Researcher: The target is a thioredoxin-like fold domain-containing protein from a Chloroflexota bacterium: MDMFGDFQCPACGEFARTIEPMFMQRYVDTGKVAFVWHDYTWIGDESVTAAQAARCAGRQGQFWAYHDYLYGHQRGENAGQFSRANLEAFAGVLGLDTTAFNLCMELEPDVSAIRESLNRGLARGVEVTPSFLINGDLKIGAPPINRLAALVDAYLARSPAP

The starting binder is this nanobody, numbered sequentially along its chain: DVQLVESGGGLVQPGGSLRLSCAASGRTFSRSLMGWFRQAPGKEREFVVAINRYGMTIDAVSLEGRFTISRDNAKNTVYLQINSLRPEDTAVYYCASDPRGSLRRARREDGYDYWGQGTLVTVSS

Here is the predicted structure of the unmutated complex.
């Protein structure tokens, strides 16, 4: 399952806190489904800065820990919560190598990849966050877990075990 | 404050190409979302394309990719390249600027704080 999200999006944060843990336990941790994050940095400049920060954490093997931390610490949109200073402080709280993290944040090495990720979402018809690709089918918004599970189970039943 | 001045409008033949320019003044050009809108006679102003400080772009789906935005921060200028011009592209083209950089708001007029006076593009029929 592919998710297009913005770290400033409140609905993405609700999905990450309330639905994603159950989805991970049922489908991803069991090896049934791959879950793939795609940046869709459309809310503002802090969306791009936050996306870069998560990728800087990813360079230290901590992408998902940082991803979850951002969604646990959302505070408005474009209001300074995901300033570079705060994002660097978050890396410190998570026990990352802050010298390497802060250099990564200064260099911003992933802006082209973040831009390409937005372009892929636009080309797939993504118009809001969160949006999902489930077996190539675009779903807008976060479905309730029961509907998400039913949809995923239907696709798994069509795919014979290797 | 930001001042925006469009130029490069004129009379063109169908199938032709045109490049519009928008010269910006003020300290925030390099950080601002820059957008192009147009208003045909008797119609409401409509979104064309926008670009943020990171080079990320969003366009109006109905325009089929014929409109390309670019920016030159050294010259404080944003450009609109219009290809395969059609008579329905006849409009006054407006440059707009928003210091908040939101692509989510880029398609709406209220997403922009600053506006130019416009430049007329006429495509002969």
């Amino acid at each position: 399952m592919d998710m297009f999200g913005d770290f400033q999006c409140p609905a993405c944060g609700e999905f990450a806190r309330t639905i994603e843990p159950m989805f991970m336990q049922r489908y991803v941790d069991t090896g049934k489904v791959a879950f793939v994050w795609h940046d869709y940095t459309w809310i503002g400049d802090e969306s791009v800065t936050a996306a870069q920060a998560a990728r800087c954490a990813g360079r230290q093997g901590q992408f998902w820990a940082y991803h979850d931390y951002l969604y646990g610490h959302q505070r408005g949109e474009n209001a300074g919560q995901f300033s570079r200073a705060n994002l660097e402080a978050f890396a410190g709280v998570l026990g990352l190598d802050t010298t390497a993290f802060n250099l990564c944040m200064e260099l911003e090495p992933d802006v082209s990849a973040i831009r390409e990720s937005l372009n892929r979402g636009l080309a797939r018809g993504v118009e809001v966050t969160p949006s999902f690709l489930i077996n190539g089918d675009l779903k807008i918004g976060a479905p309730p877990i029961n509907r998400l599970a039913a949809l995923v189970d239907a696709y798994l039943a069509r795919s014979p075990a290797p | 404050d930001v001042q925006l001045v469009e130029s490069g409008g004129g009379l063109v033949q169908p199938g032709g190409s045109l490049r519009l320019s928008c010269a910006a003044s003020g300290r925030t050009f390099s950080r601002s979302l820059m957008g192009w809108f147009r208003q045909a006679p008797g119609k409401e102003r409509e979104f064309v394309v926008a670009i943020n400080r990171y080079g990320m772009t969003i366009d109006a789906v109905s325009l089929e990719g014929r409109f390309t935005i670019s920016r030159d921060n050294a010259k404080n200028t944003v450009y609109l390249q219009i290809n395969s011009l059609r008579p329905e592209d006849t409009a006054v083209y407006y440059c707009a600027s928003d210091p908040r950089g939101s692509l989510r708001r880029a398609r709406r007029e209220d997403g922009y704080d600053y506006w130019g006076q416009g430049t007329l593009v006429t495509v002969s029929s």

Modeller: All structures and binding effects discussed here are computed predictions, not measurements.

Researcher: Binder Asn52, in CDR2, has no steady contact with the target. Does N52I send predicted binding up, down or leave it flat?

Modeller: Down, sharply. No reliable bound arrangement emerges. The contacts don't explain this, though Asn52 may help shape its loop.

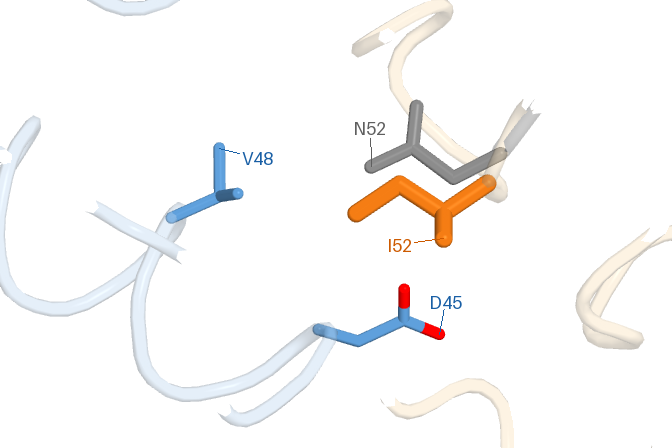
N52I is shown near target Asp45 and Val48, with the old side chain gray, the new one orange and target residues blue. In every panel, a dashed line is a polar contact in that particular model; some don't hold up in repeat predictions, and the text doesn't count them.

Researcher: In CDR3, Ser102 hydrogen-bonds to the backbone of target Ile43. Binder Arg104 pairs backbones with target Trp42, rests against Trp42 and Ile43, and forms a salt bridge with Glu77. Is S102Y/R104W predicted to hold the target more firmly than the starting design?

Modeller: No, far less firmly, and its placement is uncertain. Two bulky aromatics may crowd the target loop, but their effects can't be separated.

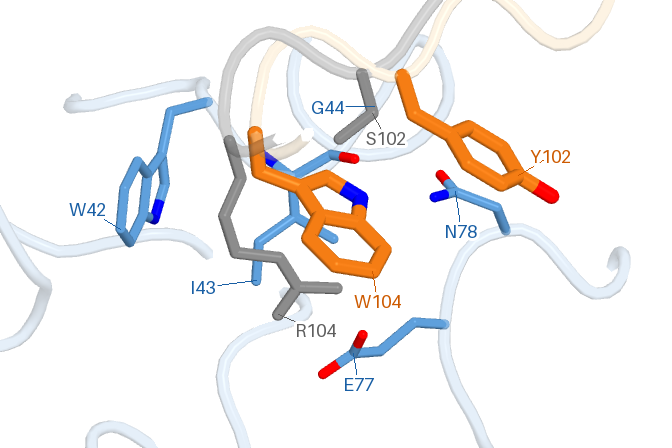
S102Y/R104W is overlaid on the earlier pose beside target Trp42, Ile43 and Glu77.

Researcher: Binder Leu103 also lies against target Trp42 and shares a backbone hydrogen bond with it. What is the net effect of changing it along with Arg104, in L103N/R104E?

Modeller: A large predicted loss, with no dependable pose. Asparagine gives up hydrophobic surface, and glutamate may repel target Glu77. Either could be responsible.

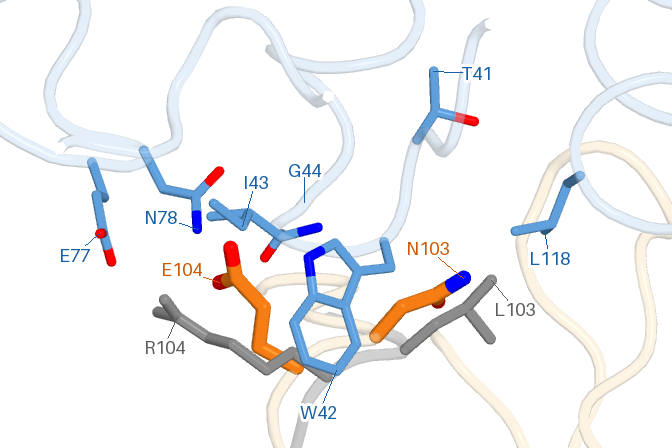
L103N/R104E is overlaid on the earlier pose near target Trp42, Ile43 and Glu77.

Researcher: G55E/R104Q changes that same arginine plus CDR2's Gly55, which only grazes target Arg115. Up, down or flat?

Modeller: Up, in the prediction, so this becomes the working design. Glu55 still only grazes Arg115. Gln104 keeps the backbone bond to target Trp42 and the packing against Trp42 and Ile43, without the Glu77 salt bridge. Glutamate may complement Arg115's charge, or neutral glutamine may be cheaper to bury than arginine, but this variant alone can't assign credit.

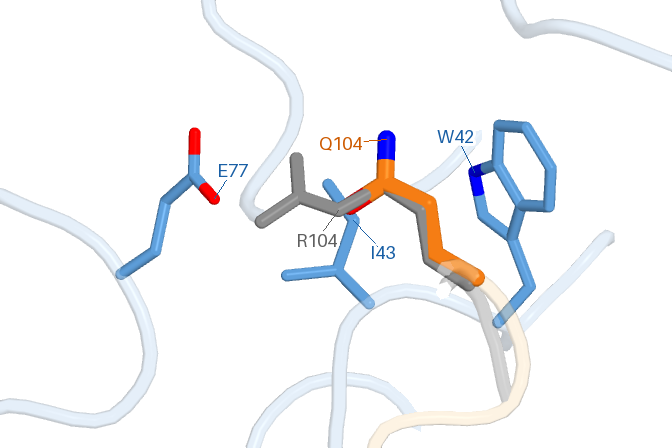
R104Q is shown with target Trp42, Ile43 and Glu77.

Researcher: Arg31 in CDR1 brushes target Asp45, while Gly101 in CDR3 brushes Gly44 and Asp45. Does R31H/G101Q bind more firmly than the working design?

Modeller: No, it is expected to bind less firmly. His31 has no lasting target contact, while Gln101 settles against Asp45. Losing a positive charge near that aspartate could hurt, as could losing glycine's flexibility.

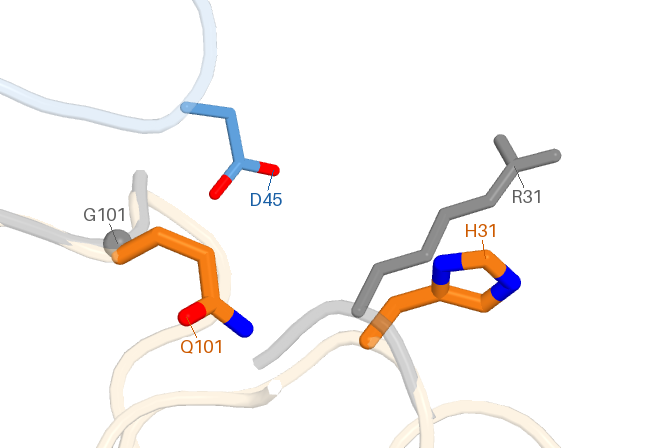
R31H/G101Q is shown with target Asp45.

Researcher: Tyr54 in CDR2 sits against target Asp45, Val48 and Val111, and its backbone hydrogen-bonds to Arg115. What is the net effect of Y54R?

Modeller: A large loss in computed binding, and no convincing complex. A charged side chain probably suits the two nonpolar valines poorly.

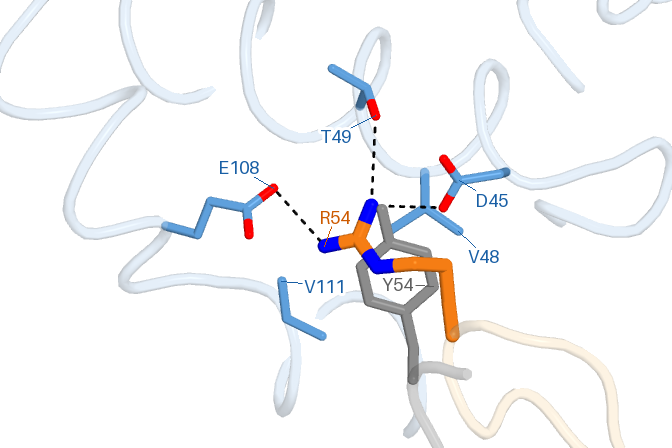
Y54R is shown with target Asp45, Val48 and Val111.

Researcher: L103F replaces the binder leucine lying against target Trp42. Which way does binding move?

Modeller: Far down, by prediction, with no settled pose. Phenylalanine is still hydrophobic, so shape is the likelier problem. Its rigid ring may disturb the backbone pairing with Trp42.

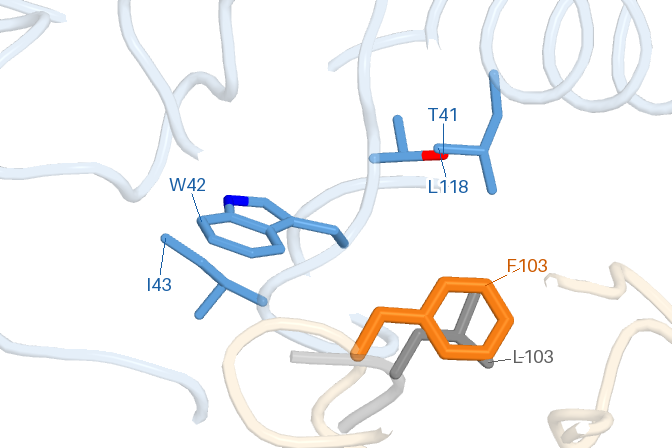
L103F is shown with target Trp42, Ile43 and Leu118.

Researcher: Met56 in CDR2 nestles among target Val48, Ile114, Arg115 and Leu118. Does M56E give a firmer hold?

Modeller: No, the modelled hold is much weaker, and the binder can't be placed reliably. Despite Arg115, this helical patch is mostly hydrophobic, so burying a carboxylate there is probably costly.

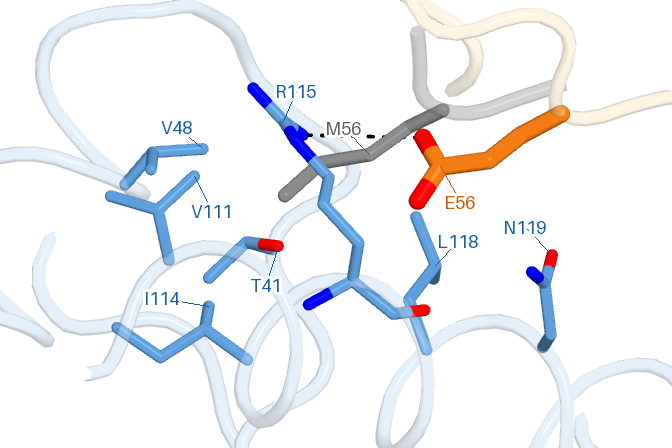
M56E is shown with target Val48, Ile114, Arg115 and Leu118.

Researcher: What is the net effect of G101N alone, at the binder glycine that skims target Gly44 and Asp45?

Modeller: A predicted loss. Asn101 packs against Asp45 and hydrogen-bonds to it, so the contacts don't account for the decline. Glycine may permit a loop shape that a larger residue strains.

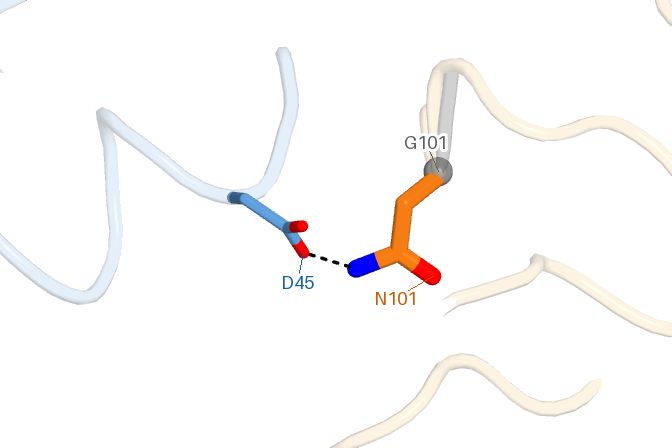
G101N is shown with target Asp45.

Researcher: M56W/Q104F replaces the methionine on the target's hydrophobic patch and the glutamine against target Trp42 and Ile43. Up, down or flat?

Modeller: Predicted binding goes steeply down, with no trustworthy arrangement. The rings may fit poorly where flexible side chains sit, although neither substitution can be blamed individually.

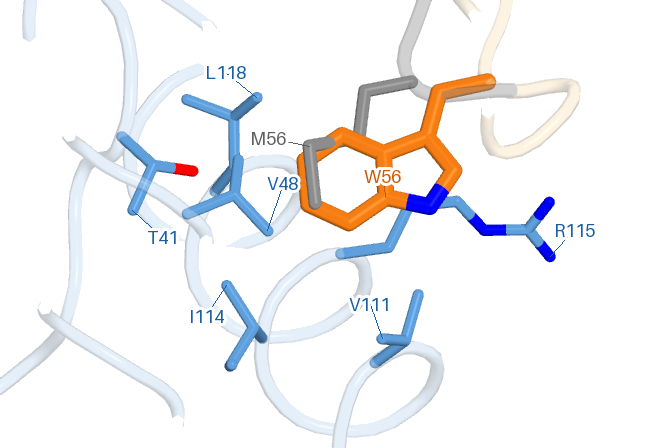
M56W is shown with target Val48, Ile114 and Leu118.

Researcher: Y54T changes the binder tyrosine that covers target Asp45, Val48 and Val111. Is the target held more firmly?

Modeller: No, far less firmly in the prediction, and the pose is unresolved. Threonine is probably too short and polar to cover the valines.

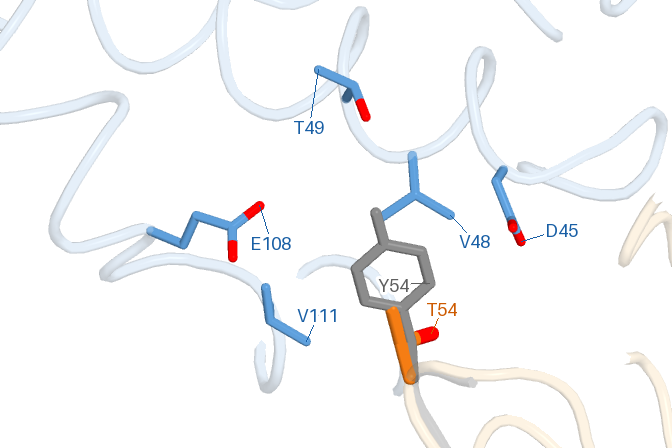
Y54T is overlaid on the earlier pose near target Asp45, Val48 and Val111.

Researcher: Y54F/G101V alters that tyrosine together with the binder glycine beside target Gly44 and Asp45. What is the net result?

Modeller: A large computed loss, without a credible pose. Since the other variants replacing Gly101 also fare worse, valine is a plausible cause. Removing the tyrosine hydroxyl could matter too, as Y54F isn't isolated here.

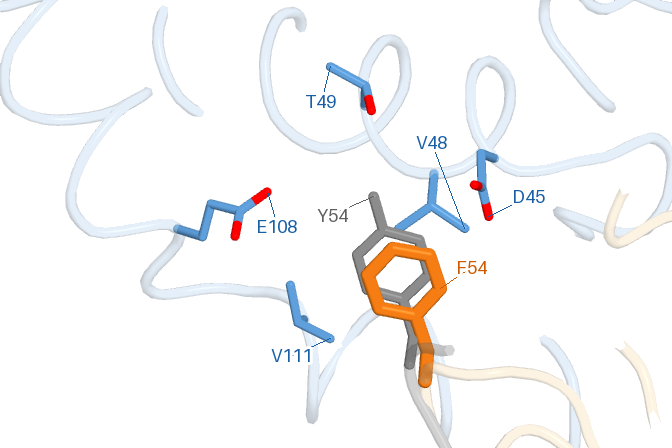
Y54F is shown with target Asp45, Val48 and Val111.

Researcher: Y54I puts isoleucine in place of the same tyrosine, by target Asp45 and the two valines. Does binding rise, fall or stay flat?

Modeller: It is predicted to rise, and Y54I joins G55E/R104Q in the working design. Ile54 contacts target Val48, Val111, Ile114 and Arg115, keeping the backbone bond to Arg115 but leaving Asp45. A compact, wholly nonpolar side chain seems to fit this patch well.

The surroundings shift too. Binder Arg53 gains a salt bridge with target Glu108. Binder Met56 trades target Val48 and Ile114 for Asn119 and Leu122, while binder Ile58 loses contact with Leu122. The gain may partly reflect this rearrangement.

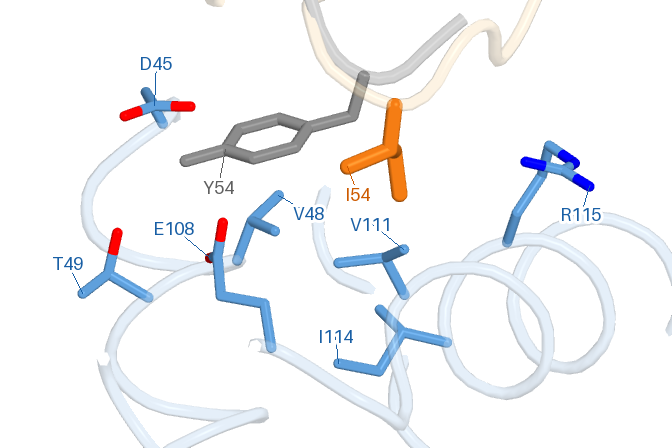
Y54I is shown with target Val48, Val111, Ile114 and Arg115.

Researcher: In this working design, binder Arg31 lies against target Asp45, forms a salt bridge with it and hydrogen-bonds to Thr49. Does R31I tighten binding?

Modeller: No, predicted binding is far looser, with no clear placement. Isoleucine can supply neither polar interaction, which is the likely reason.

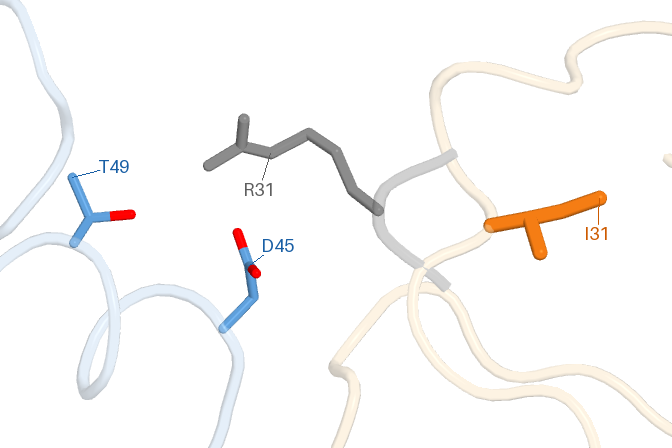
R31I is overlaid on the earlier pose beside target Asp45 and Thr49.

Researcher: Binder Gln104 now rests against target Trp42 and pairs with its backbone. What is the net effect of restoring arginine with Q104R?

Modeller: A net loss in modelled binding. Arg104 keeps the Trp42 interactions and regains both the Ile43 contact and the Glu77 salt bridge, so the contacts don't explain it. Perhaps the bridge fails to repay the cost of stripping water from its charges. This comparison does isolate position 104, favoring glutamine in the present background.

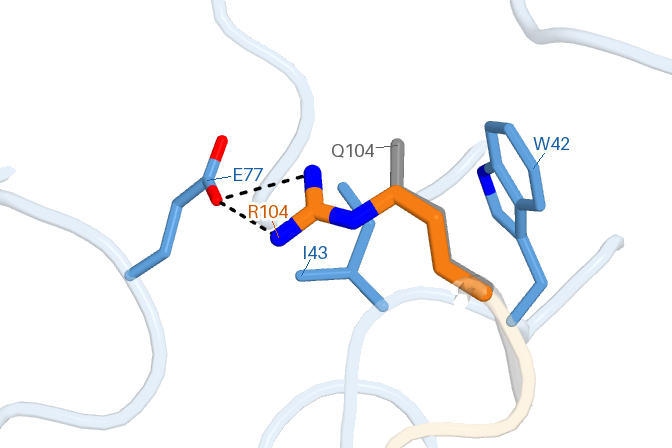
Q104R is shown with target Trp42, Ile43 and Glu77.

Researcher: R31S replaces the binder arginine that engages target Asp45 and Thr49. Up, down or flat?

Modeller: Down by a wide margin in the prediction, with no well-defined complex. Serine is polar but short and uncharged, which suggests that arginine's reach and charge matter here.

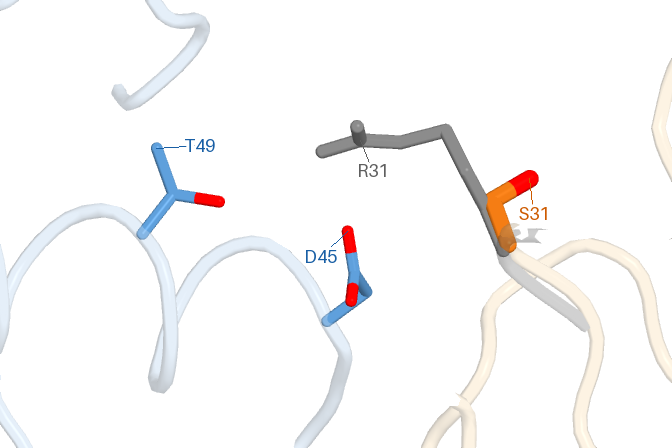
R31S is overlaid on the earlier pose beside target Asp45 and Thr49.

Researcher: Binder Ile54 sits among target Val48, Val111, Ile114 and Arg115. Does I54E leave the target more firmly bound?

Modeller: No, it is expected to be much less firmly bound, and no reliable pose appears. As with arginine at this position, the likely penalty is placing a charge against nonpolar side chains.

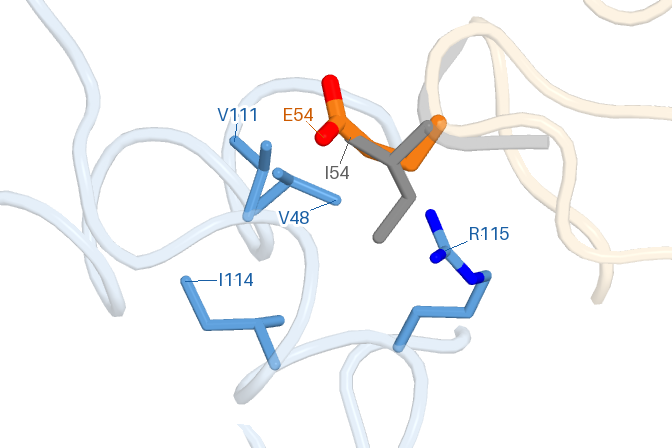
I54E is overlaid on the earlier pose among target Val48, Val111, Ile114 and Arg115.

Researcher: Binder Glu55 makes glancing contact with target Arg115. Arg100, in CDR3, pairs backbones with target Asp45 and leans on Asn78. What is the net effect of E55R/R100D?

Modeller: A large predicted loss, with the binding geometry left uncertain. Arg55 might repel target Arg115, while Asp100 might lose the Asn78 contact or repel nearby acidic residues. The two charge reversals can't be disentangled.

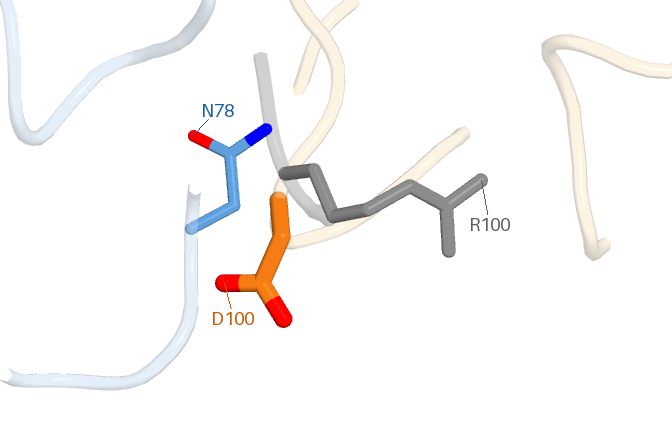
R100D is overlaid on the earlier pose beside target Asn78.

Researcher: Which design comes out best overall?

Modeller: The one carrying Y54I/G55E/R104Q. It is predicted to bind far better than the starting design, with moderate confidence in its modelled interface. Its sequence is: DVQLVESGGGLVQPGGSLRLSCAASGRTFSRSLMGWFRQAPGKEREFVVAINRIEMTIDAVSLEGRFTISRDNAKNTVYLQINSLRPEDTAVYYCASDPRGSLQRARREDGYDYWGQGTLVTVSS

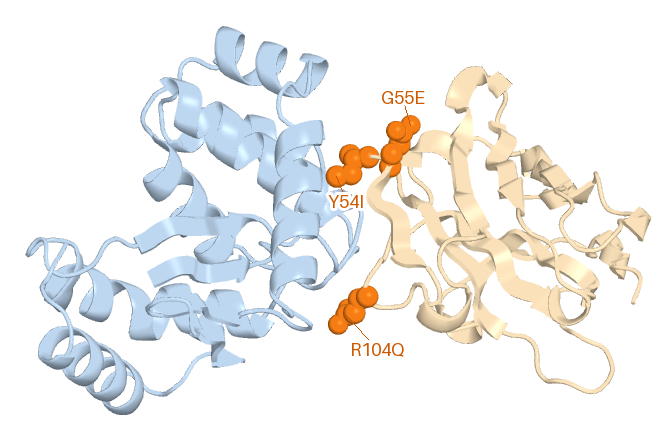
The final complex is shown with the target pale blue, the binder pale orange and the Y54I/G55E/R104Q side chains as orange spheres.

Researcher: What does this target want from a binder?

Modeller: Against the target's helices, the predictions favor hydrophobic CDR2 side chains of moderate size: Ile54 on target Val48, Val111 and Ile114, and flexible Met56 on Leu118 and Leu122. Around target Asp45, they favor long, positive side chains. Binder Arg31 and Arg53 both form salt bridges there, although Arg53's role rests on contacts alone.

Along the target's Trp42 and Ile43 loop, they favor hydrogen bonds to the backbone from binder Ser102, Leu103 and Gln104, with leucine preferred to phenylalanine at 103 and glutamine to arginine at 104. Binder Arg100 adds a backbone bond to target Asp45, and position 101 does best as glycine. Glu55 is carried along without separate evidence of benefit.

The predictions argue against either charge or a small polar residue at binder position 54, glutamate at 56, short neutral residues at 31, and isoleucine at 52. They also caution against judging by added contacts, since Asn101 and Arg104 each gain interactions while computed binding weakens.